Redesigning a nanobody against a DUF3277 family protein

The nanobody covered a patch of a DUF3277 family protein where loops, strands and a helix met. The loops and strands offered nonpolar side chains and exposed backbone, while the helix added charged residues. Every structure and binding outcome described here was predicted by computer, and none was measured.

Target sequence, possibly a single domain: MGKIKTYNPKEVTVAFGNHIVTGYADDSFITIDPNGDGVTKKVGCDGEIVRSISPDDTYIVKITVLQTSDTNSFLQERFAEDRQTGNGMFPILIKDLKGGMVFSTDAAWPIKPASRGFGKESTNREWELHTGSGNLTE

Starting nanobody: QVQLQESGGGLVQAGGSLRLSCAASGSVSSLYSMGWYRQAPGKQRELVAVIPNRYTRYADSVKGRFTISRDNAKNTVYLQMDSLRPEDTAVYYCNAIDRSNLSLRYWGQGTQVTVSS

Backbone model:
Amino acid sequence: MGKIKTYNPKEVTVAFGNHIVTGYADDSFITIDPNGDGVTKKVGCDGEIVRSISPDDTYIVKITVLQTSDTNSFLQERFAEDRQTGNGMFPILIKDLKGGMVFSTDAAWPIKPASRGFGKESTNREWELHTGSGNLTE
Amino acid sequence: QVQLQESGGGLVQAGGSLRLSCAASGSVSSLYSMGWYRQAPGKQRELVAVIPNRYTRYADSVKGRFTISRDNAKNTVYLQMDSLRPEDTAVYYCNAIDRSNLSLRYWGQGTQVTVSS
């Protein structure tokens, strides 16, 4: 089992498909948990996802953005499409500022609508994404 | 450096069809994603369809009517537009995202699509 990795949003660029993630909540971190389910397949998919049977091959990605972030609209649309058709997946690519690869996966999807923050952080939206097979650089 | 060249625009009656093409040239191995955006007069440029990797995503207004596809051998992305409506009238722009610098976007010059009622 690998360790959860955390990244400062100012030190990486994150792409969800064609969408570049912006509008991160103050003092938030991107987390990548290499302890996913090990095997993922969505009902109704065309079978394009690469199946994995190892915990090292699937991931859970979490981000926190402000409610005004365009990333909320992207993820809400993907969640809705996935619920309707099973076809709301998208690739993730994360690079550091020098262009080095940090993380990649061919398929990811939000598992639920965003969670709200509490108190002073009530404008925050936390998203949890599950992935198929991925590559995380140490 | 990547150059994008659109073609296939024109005038069509409502209910008709057009197929747009966008050929990429130059350092094409550096591309992560390709797609189509459009801009009607007085409006902001909006996403129409994108195909990062093999997963398609469409604006709600075009789902079921437009189909994006990509021919990797020709480095070309296509937009098949069926059941066209007057509100689809816009300049359509090809877009691509650089793999090494995800904030770097390439844009074509645009092709006009006009749908008459």
């Amino acid at each position: 089992m690998g360790k959860i990795k955390t990244y400062n949003p100012k030190e990486v660029t994150v792409a969800f498909g064609n969408h570049i993630v912006t509008g991160y909540a103050d003092d938030s971190f991107i987390t990548i948990d290499p302890n996913g389910d090990g095997v993922t397949k969505k009902v109704g998919c065309d079978g394009e996802i690469v199946r994995s049977i190892s915990p090292d091959d699937t991931y859970i990605v979490k981000i926190t953005v402000l409610q005004t972030s365009d990333t909320n609209s992207f993820l809400q649309e993907r969640f809705a499409e996935d619920r309707q058709t099973g076809n709301g997946m998208f690739p993730i690519l994360i690079k550091d500022l020098k262009g080095g690869m940090v993380f990649s996966t061919d398929a990811a999807w939000p598992i639920k609508p965003a969670s709200r923050g509490f108190g002073k952080e009530s404008t925050n939206r936390e998203w949890e994404l599950h992935t198929g097979s991925g590559n995380l650089t140490e | 450096q990547v150059q994008l060249q659109e073609s296939g625009g024109g005038l069509v009656q409502a209910g008709g069809s057009l197929r747009l093409s966008c050929a990429a040239s130059g350092s094409v191995s550096s591309l992560y994603s390709m797609g189509w955006y459009r801009q009607a007069p007085g409006k902001q440029r909006e996403l129409v369809a994108v195909i990062p990797n093999r997963y398609t995503r469409y604006a709600d207004s075009v789902k079921g009517r437009f189909t994006i596809s990509r021919d990797n051998a020709k480095n070309t992305v296509y937009l098949q537009m069926d059941s066209l409506r007057p509100e689809d009238t816009a300049v359509y722009y090809c877009n691509a995202i650089d793999r090494s610098n995800l904030s770097l976007r390439y844009w074509g010059q645009g092709t006009q699509v006009t749908v008459s009622s």

Numbering is sequential along each chain and follows no antibody scheme. Every replacement was in the nanobody, and each candidate was built from and compared with the reference, meaning the best design so far.

The first candidate combined Y32F in CDR1 with I97Y in CDR3 and ranked far lower than the start. Y32 had touched target G17 and L93 and hydrogen-bonded to the G17 backbone, while I97 had rested against target N18. The candidate could not be placed reliably on the target. The missing hydroxyl, the added bulk or both may have been responsible.

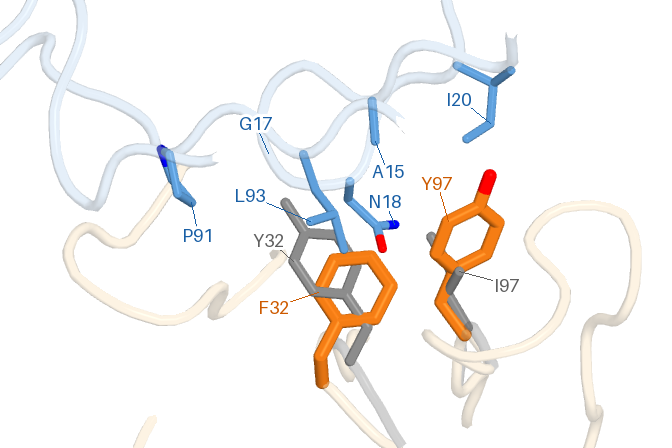
Y32F and I97Y overlaid on the earlier pose near target G17, N18 and L93, with old side chains gray, new ones orange and target residues blue. Dashes in these pictures mark polar contacts in a single prediction; the description keeps to bonds found in a majority of the models.

P52T in CDR2 ranked higher and became the reference. Threonine lay against target G17 and P91 just as proline had, and nanobody S33 lost its hydrogen bond to target N18, so the contacts did not explain the gain.

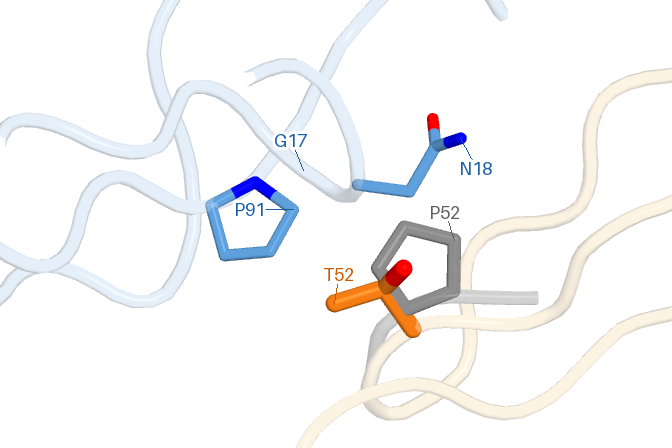
P52T beside target G17, N18 and P91.

Pairing T52Y with R105M in CDR3 gave a candidate that ranked lower. Tyrosine kept target P91 and hydrogen-bonded to target D106, but gave up G17. Methionine lost the arginine's hydrogen bond to the target N18 backbone, while the backbone of nanobody R99 gained one to target K95. The new bonds evidently did not offset the costs.

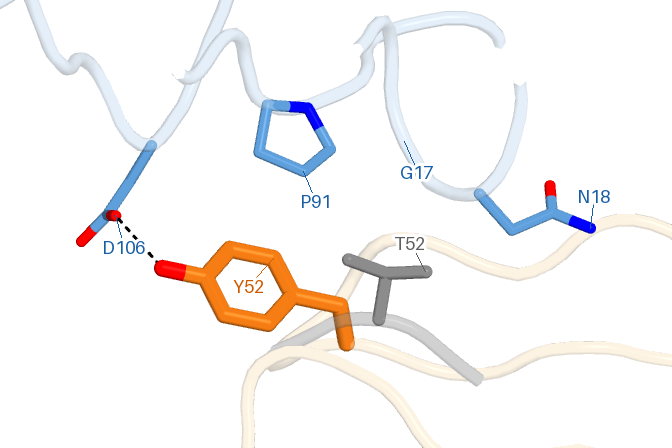
T52Y near target G17, P91 and D106.

R105I alone ranked about level with the reference and was not kept. The bond to target N18 disappeared again, as did a salt bridge from nanobody K63 to target E77, while nanobody Y32 picked up target A15. The arginine's hydrogen bond therefore looked dispensable.

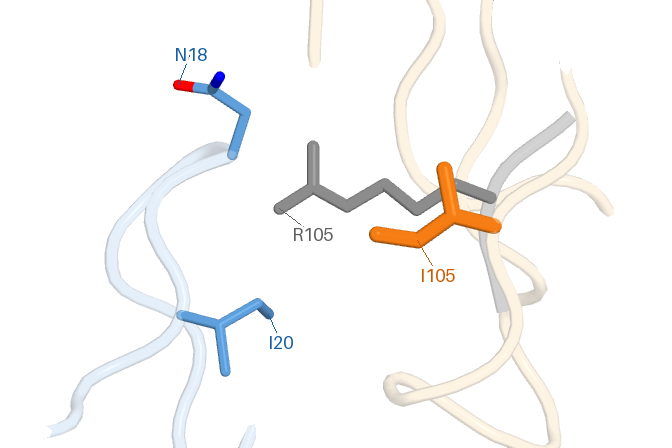
R105I beside target N18 and I20.

With N53R and R57Y, both in CDR2, the design ranked far lower. N53 had only grazed target P91 and D106. R57 had done much more, hydrogen-bonding to target N18, lying along target F74 and R78, and forming a salt bridge with target E77. No dependable binding arrangement emerged. Losing R57 was a plausible cause, but the two replacements were not separated here.

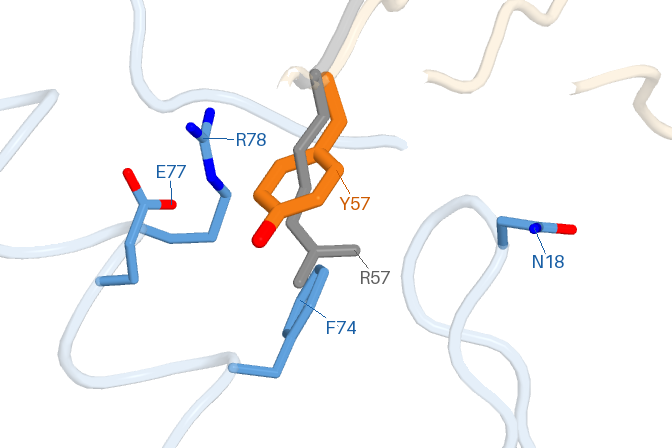
R57Y among target N18, F74, E77 and R78.

I97V ranked far lower. Valine, one carbon smaller, no longer held contact with target N18, which suggested that reach mattered here. Elsewhere, nanobody Y55 gained target F74 and nanobody R99 bonded to target K95, while R57 came away from target R78.

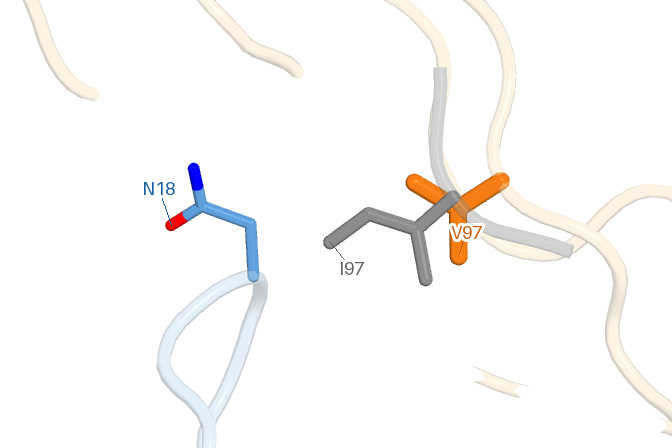
I97V next to target N18.

R105K left the ranking essentially unchanged, and the reference stayed. Lysine preserved the positive charge but not the bond to the target N18 backbone. With isoleucine and lysine both tolerated, neither the charge nor the bond appeared important.

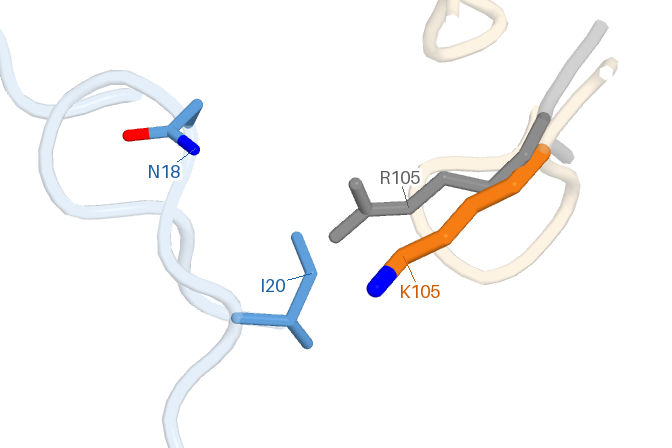
R105K near target N18 and I20.

The candidate carrying I97N ranked far lower. Asparagine made no lasting contact with target N18, and nanobody Y32 lost its hydrogen bond to the target G17 backbone. Although N18 is polar, its side chain can serve as a packing surface, and isoleucine seemed to fit it better than a second amide did.

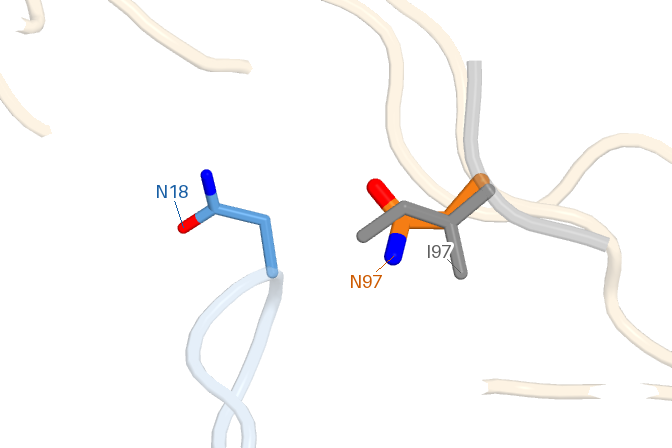
I97N alongside target N18.

R57G also ranked far lower. Glycine removed the side chain that had linked target N18 with F74, E77 and R78 on the target helix, and the nanobody's placement became uncertain. Arginine's long stem and charged tip probably suited this spot by supplying packing, a hydrogen bond and a salt bridge at once, despite the like charge of target R78.

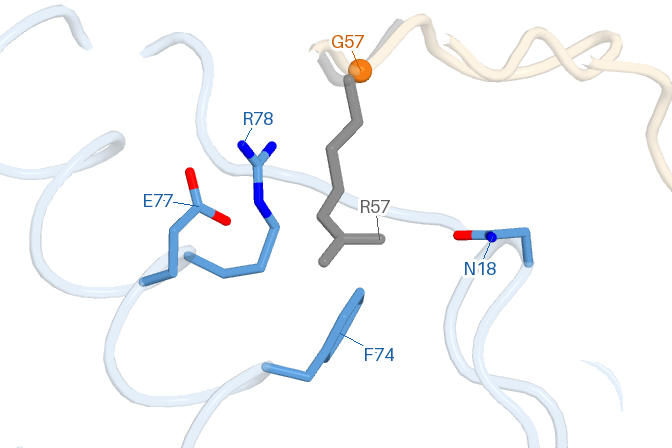
R57G overlaid on the earlier pose near target N18, F74, E77 and R78.

With Y32S, the candidate ranked far lower. The tyrosine had leaned on target L93 and bonded to the target G17 backbone, and without it no trustworthy complex was predicted. Serine also has a hydroxyl, but presumably it could not deliver it over the same distance or replace the ring's surface.

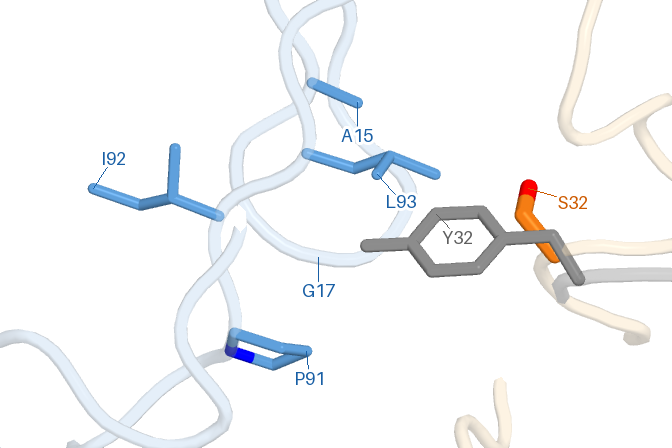
Y32S overlaid on the earlier pose near target A15, G17 and L93.

L102N in CDR3 ranked far lower than the reference. Leucine had nestled among target strand residues T13, A15, L93 and K95, whereas the asparagine candidate found no convincing position. A polar amide of similar size was probably a poor match for their largely nonpolar surface.

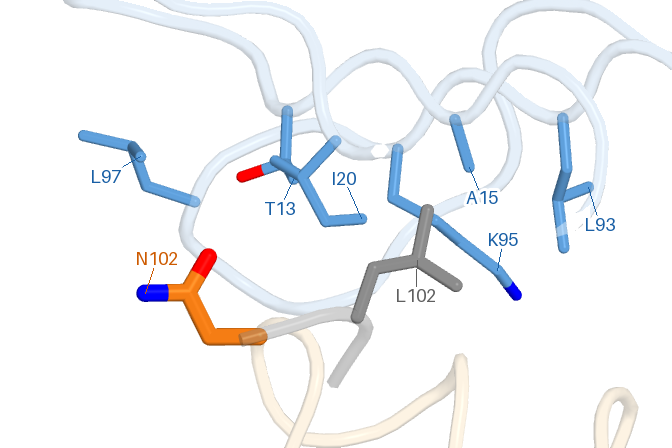
L102N overlaid on the earlier pose near target T13, A15, L93 and K95.

At the same position, L102F ranked far lower too. Leucine's strand contacts again gave way to an unreliable placement. Being hydrophobic was apparently not enough, and the site seemed to prefer a compact, branched side chain to a broad ring.

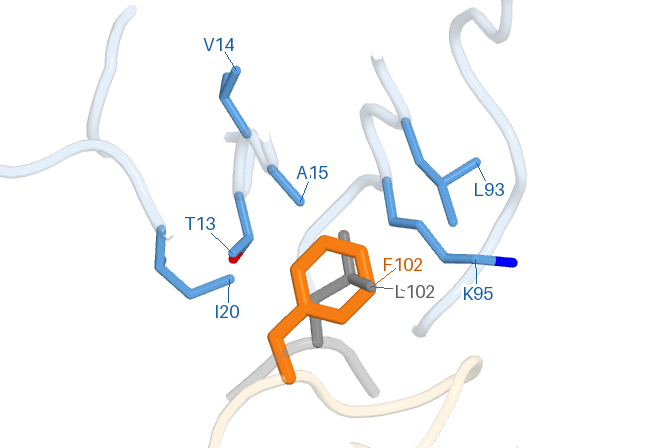
L102F among target T13, A15, L93 and K95.

Y55W in CDR2 ranked higher and joined P52T in the reference. Tyrosine had covered target M89, F90 and P91. Tryptophan kept F90 and P91, reached target G17 and hydrogen-bonded to the M89 backbone, so its larger ring and NH group may have helped it span the two loops. Nanobody Y32 gained target A15 and R99 bonded to target K95, while nanobody R57 stopped resting on target R78 and K63 lost its salt bridge to target E77.

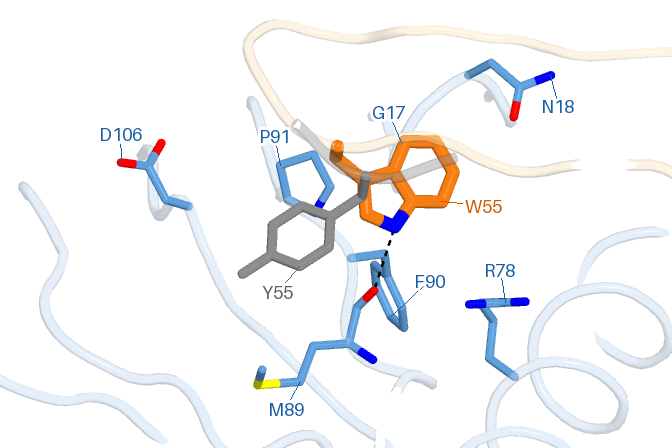
Y55W beside target G17, M89, F90 and P91.

V50H and N53G, made together in CDR2, ranked higher, and both were carried forward. Histidine sat against target N18 as valine had, and glycine gave up a faint contact with target D106. Nanobody R57 made a hydrogen bond to target N18 that the preceding reference lacked, and its charge was no longer close to target R78. A better-seated R57 may have been the benefit, though neither replacement could be credited alone.

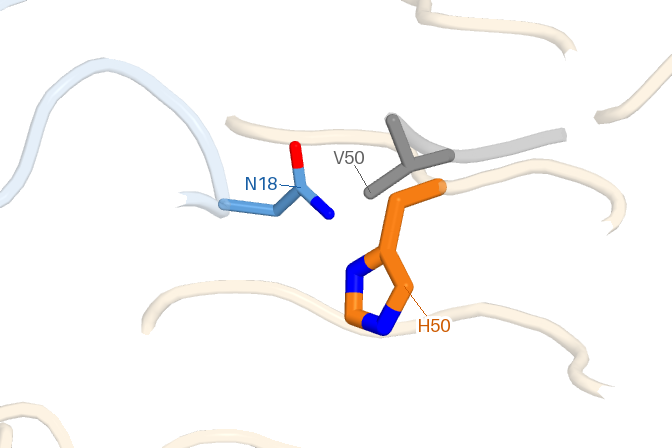
V50H next to target N18.

S100T in CDR3 ranked about the same and was set aside. Serine and threonine both only brushed target K95 and G99, so the extra methyl group apparently had little to engage.

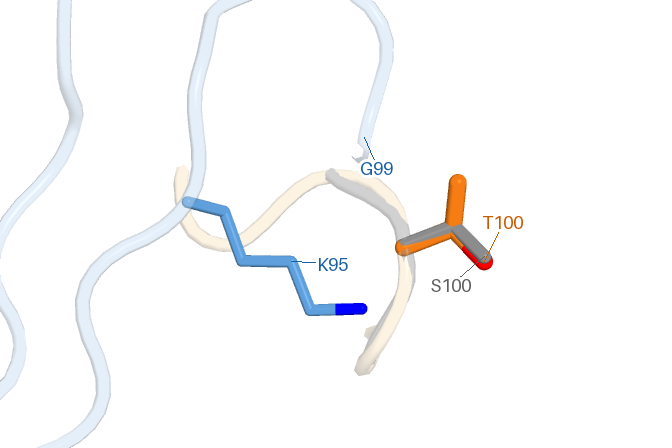
S100T near target K95 and G99.

The W55A candidate ranked lower. Tryptophan had been touching target G17, F74, F90 and P91 and bonding to the M89 backbone, whereas alanine retained only F90. Nanobody R57 also lost its salt bridge to target E77. Nanobody T52, K63 and L102 gained contacts with target G17, E77 and A15, respectively, but these seemingly could not make up for the ring.

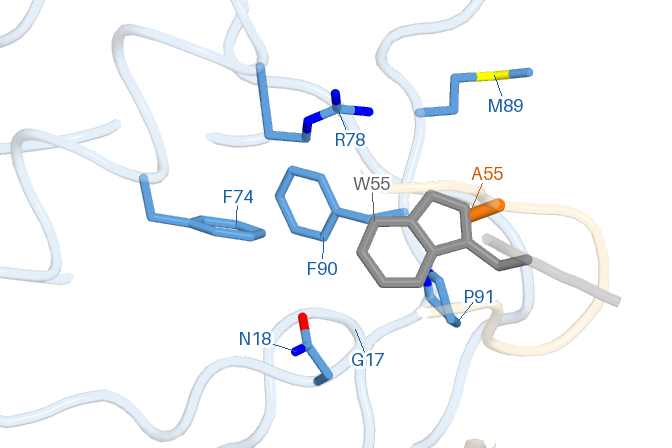
W55A among target G17, F74, M89, F90 and P91.

R99L in CDR3 ranked on a par with the reference and was not adopted. Both residues hydrogen-bonded to target K95 through their own backbone, which likely explained why the side chain made so little difference.

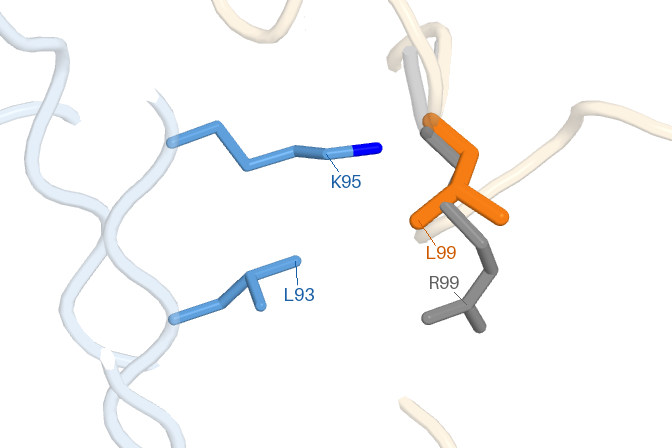
R99L beside target L93 and K95.

The best design overall carried V50H, P52T, N53G and Y55W, all in CDR2. It ranked far higher than the start, and its interface was predicted with confidence.

Final nanobody: QVQLQESGGGLVQAGGSLRLSCAASGSVSSLYSMGWYRQAPGKQRELVAHITGRWTRYADSVKGRFTISRDNAKNTVYLQMDSLRPEDTAVYYCNAIDRSNLSLRYWGQGTQVTVSS

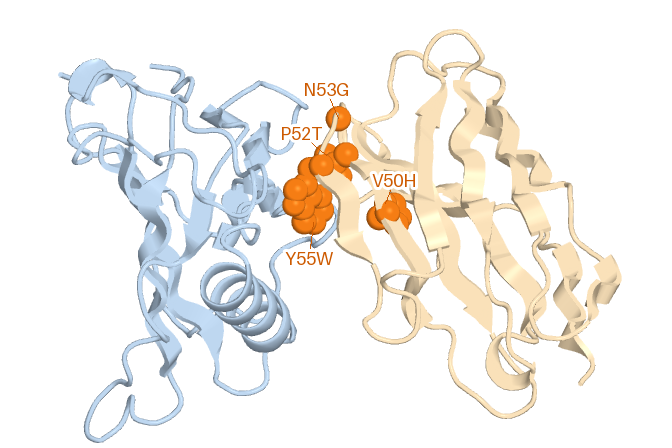
The whole final complex, with the target pale blue, the nanobody pale orange and the side chains that differ from the start as orange spheres.

For this target, the predictions favored a binder built around Y32, W55, R57, I97 and L102. They preferred a ring with a hydroxyl at 32 to reach the target G17 backbone, a large aromatic at 55 to cover target F90 and P91, and a long, positive side chain at 57 to join target N18 and E77. Closely fitting aliphatic residues did best at the other two, with isoleucine at 97 against target N18 and leucine at 102 on the target strands. Threonine at 52 and the pairing of H50 with G53 further improved predicted binding.

Nanobody positions 99, 100 and 105 tolerated the single replacements tried. The predictions argued against shrinking the side chains at 32, 55, 57 or 97, putting a polar amide at 97 or 102, or exchanging the leucine at 102 for a bulkier ring.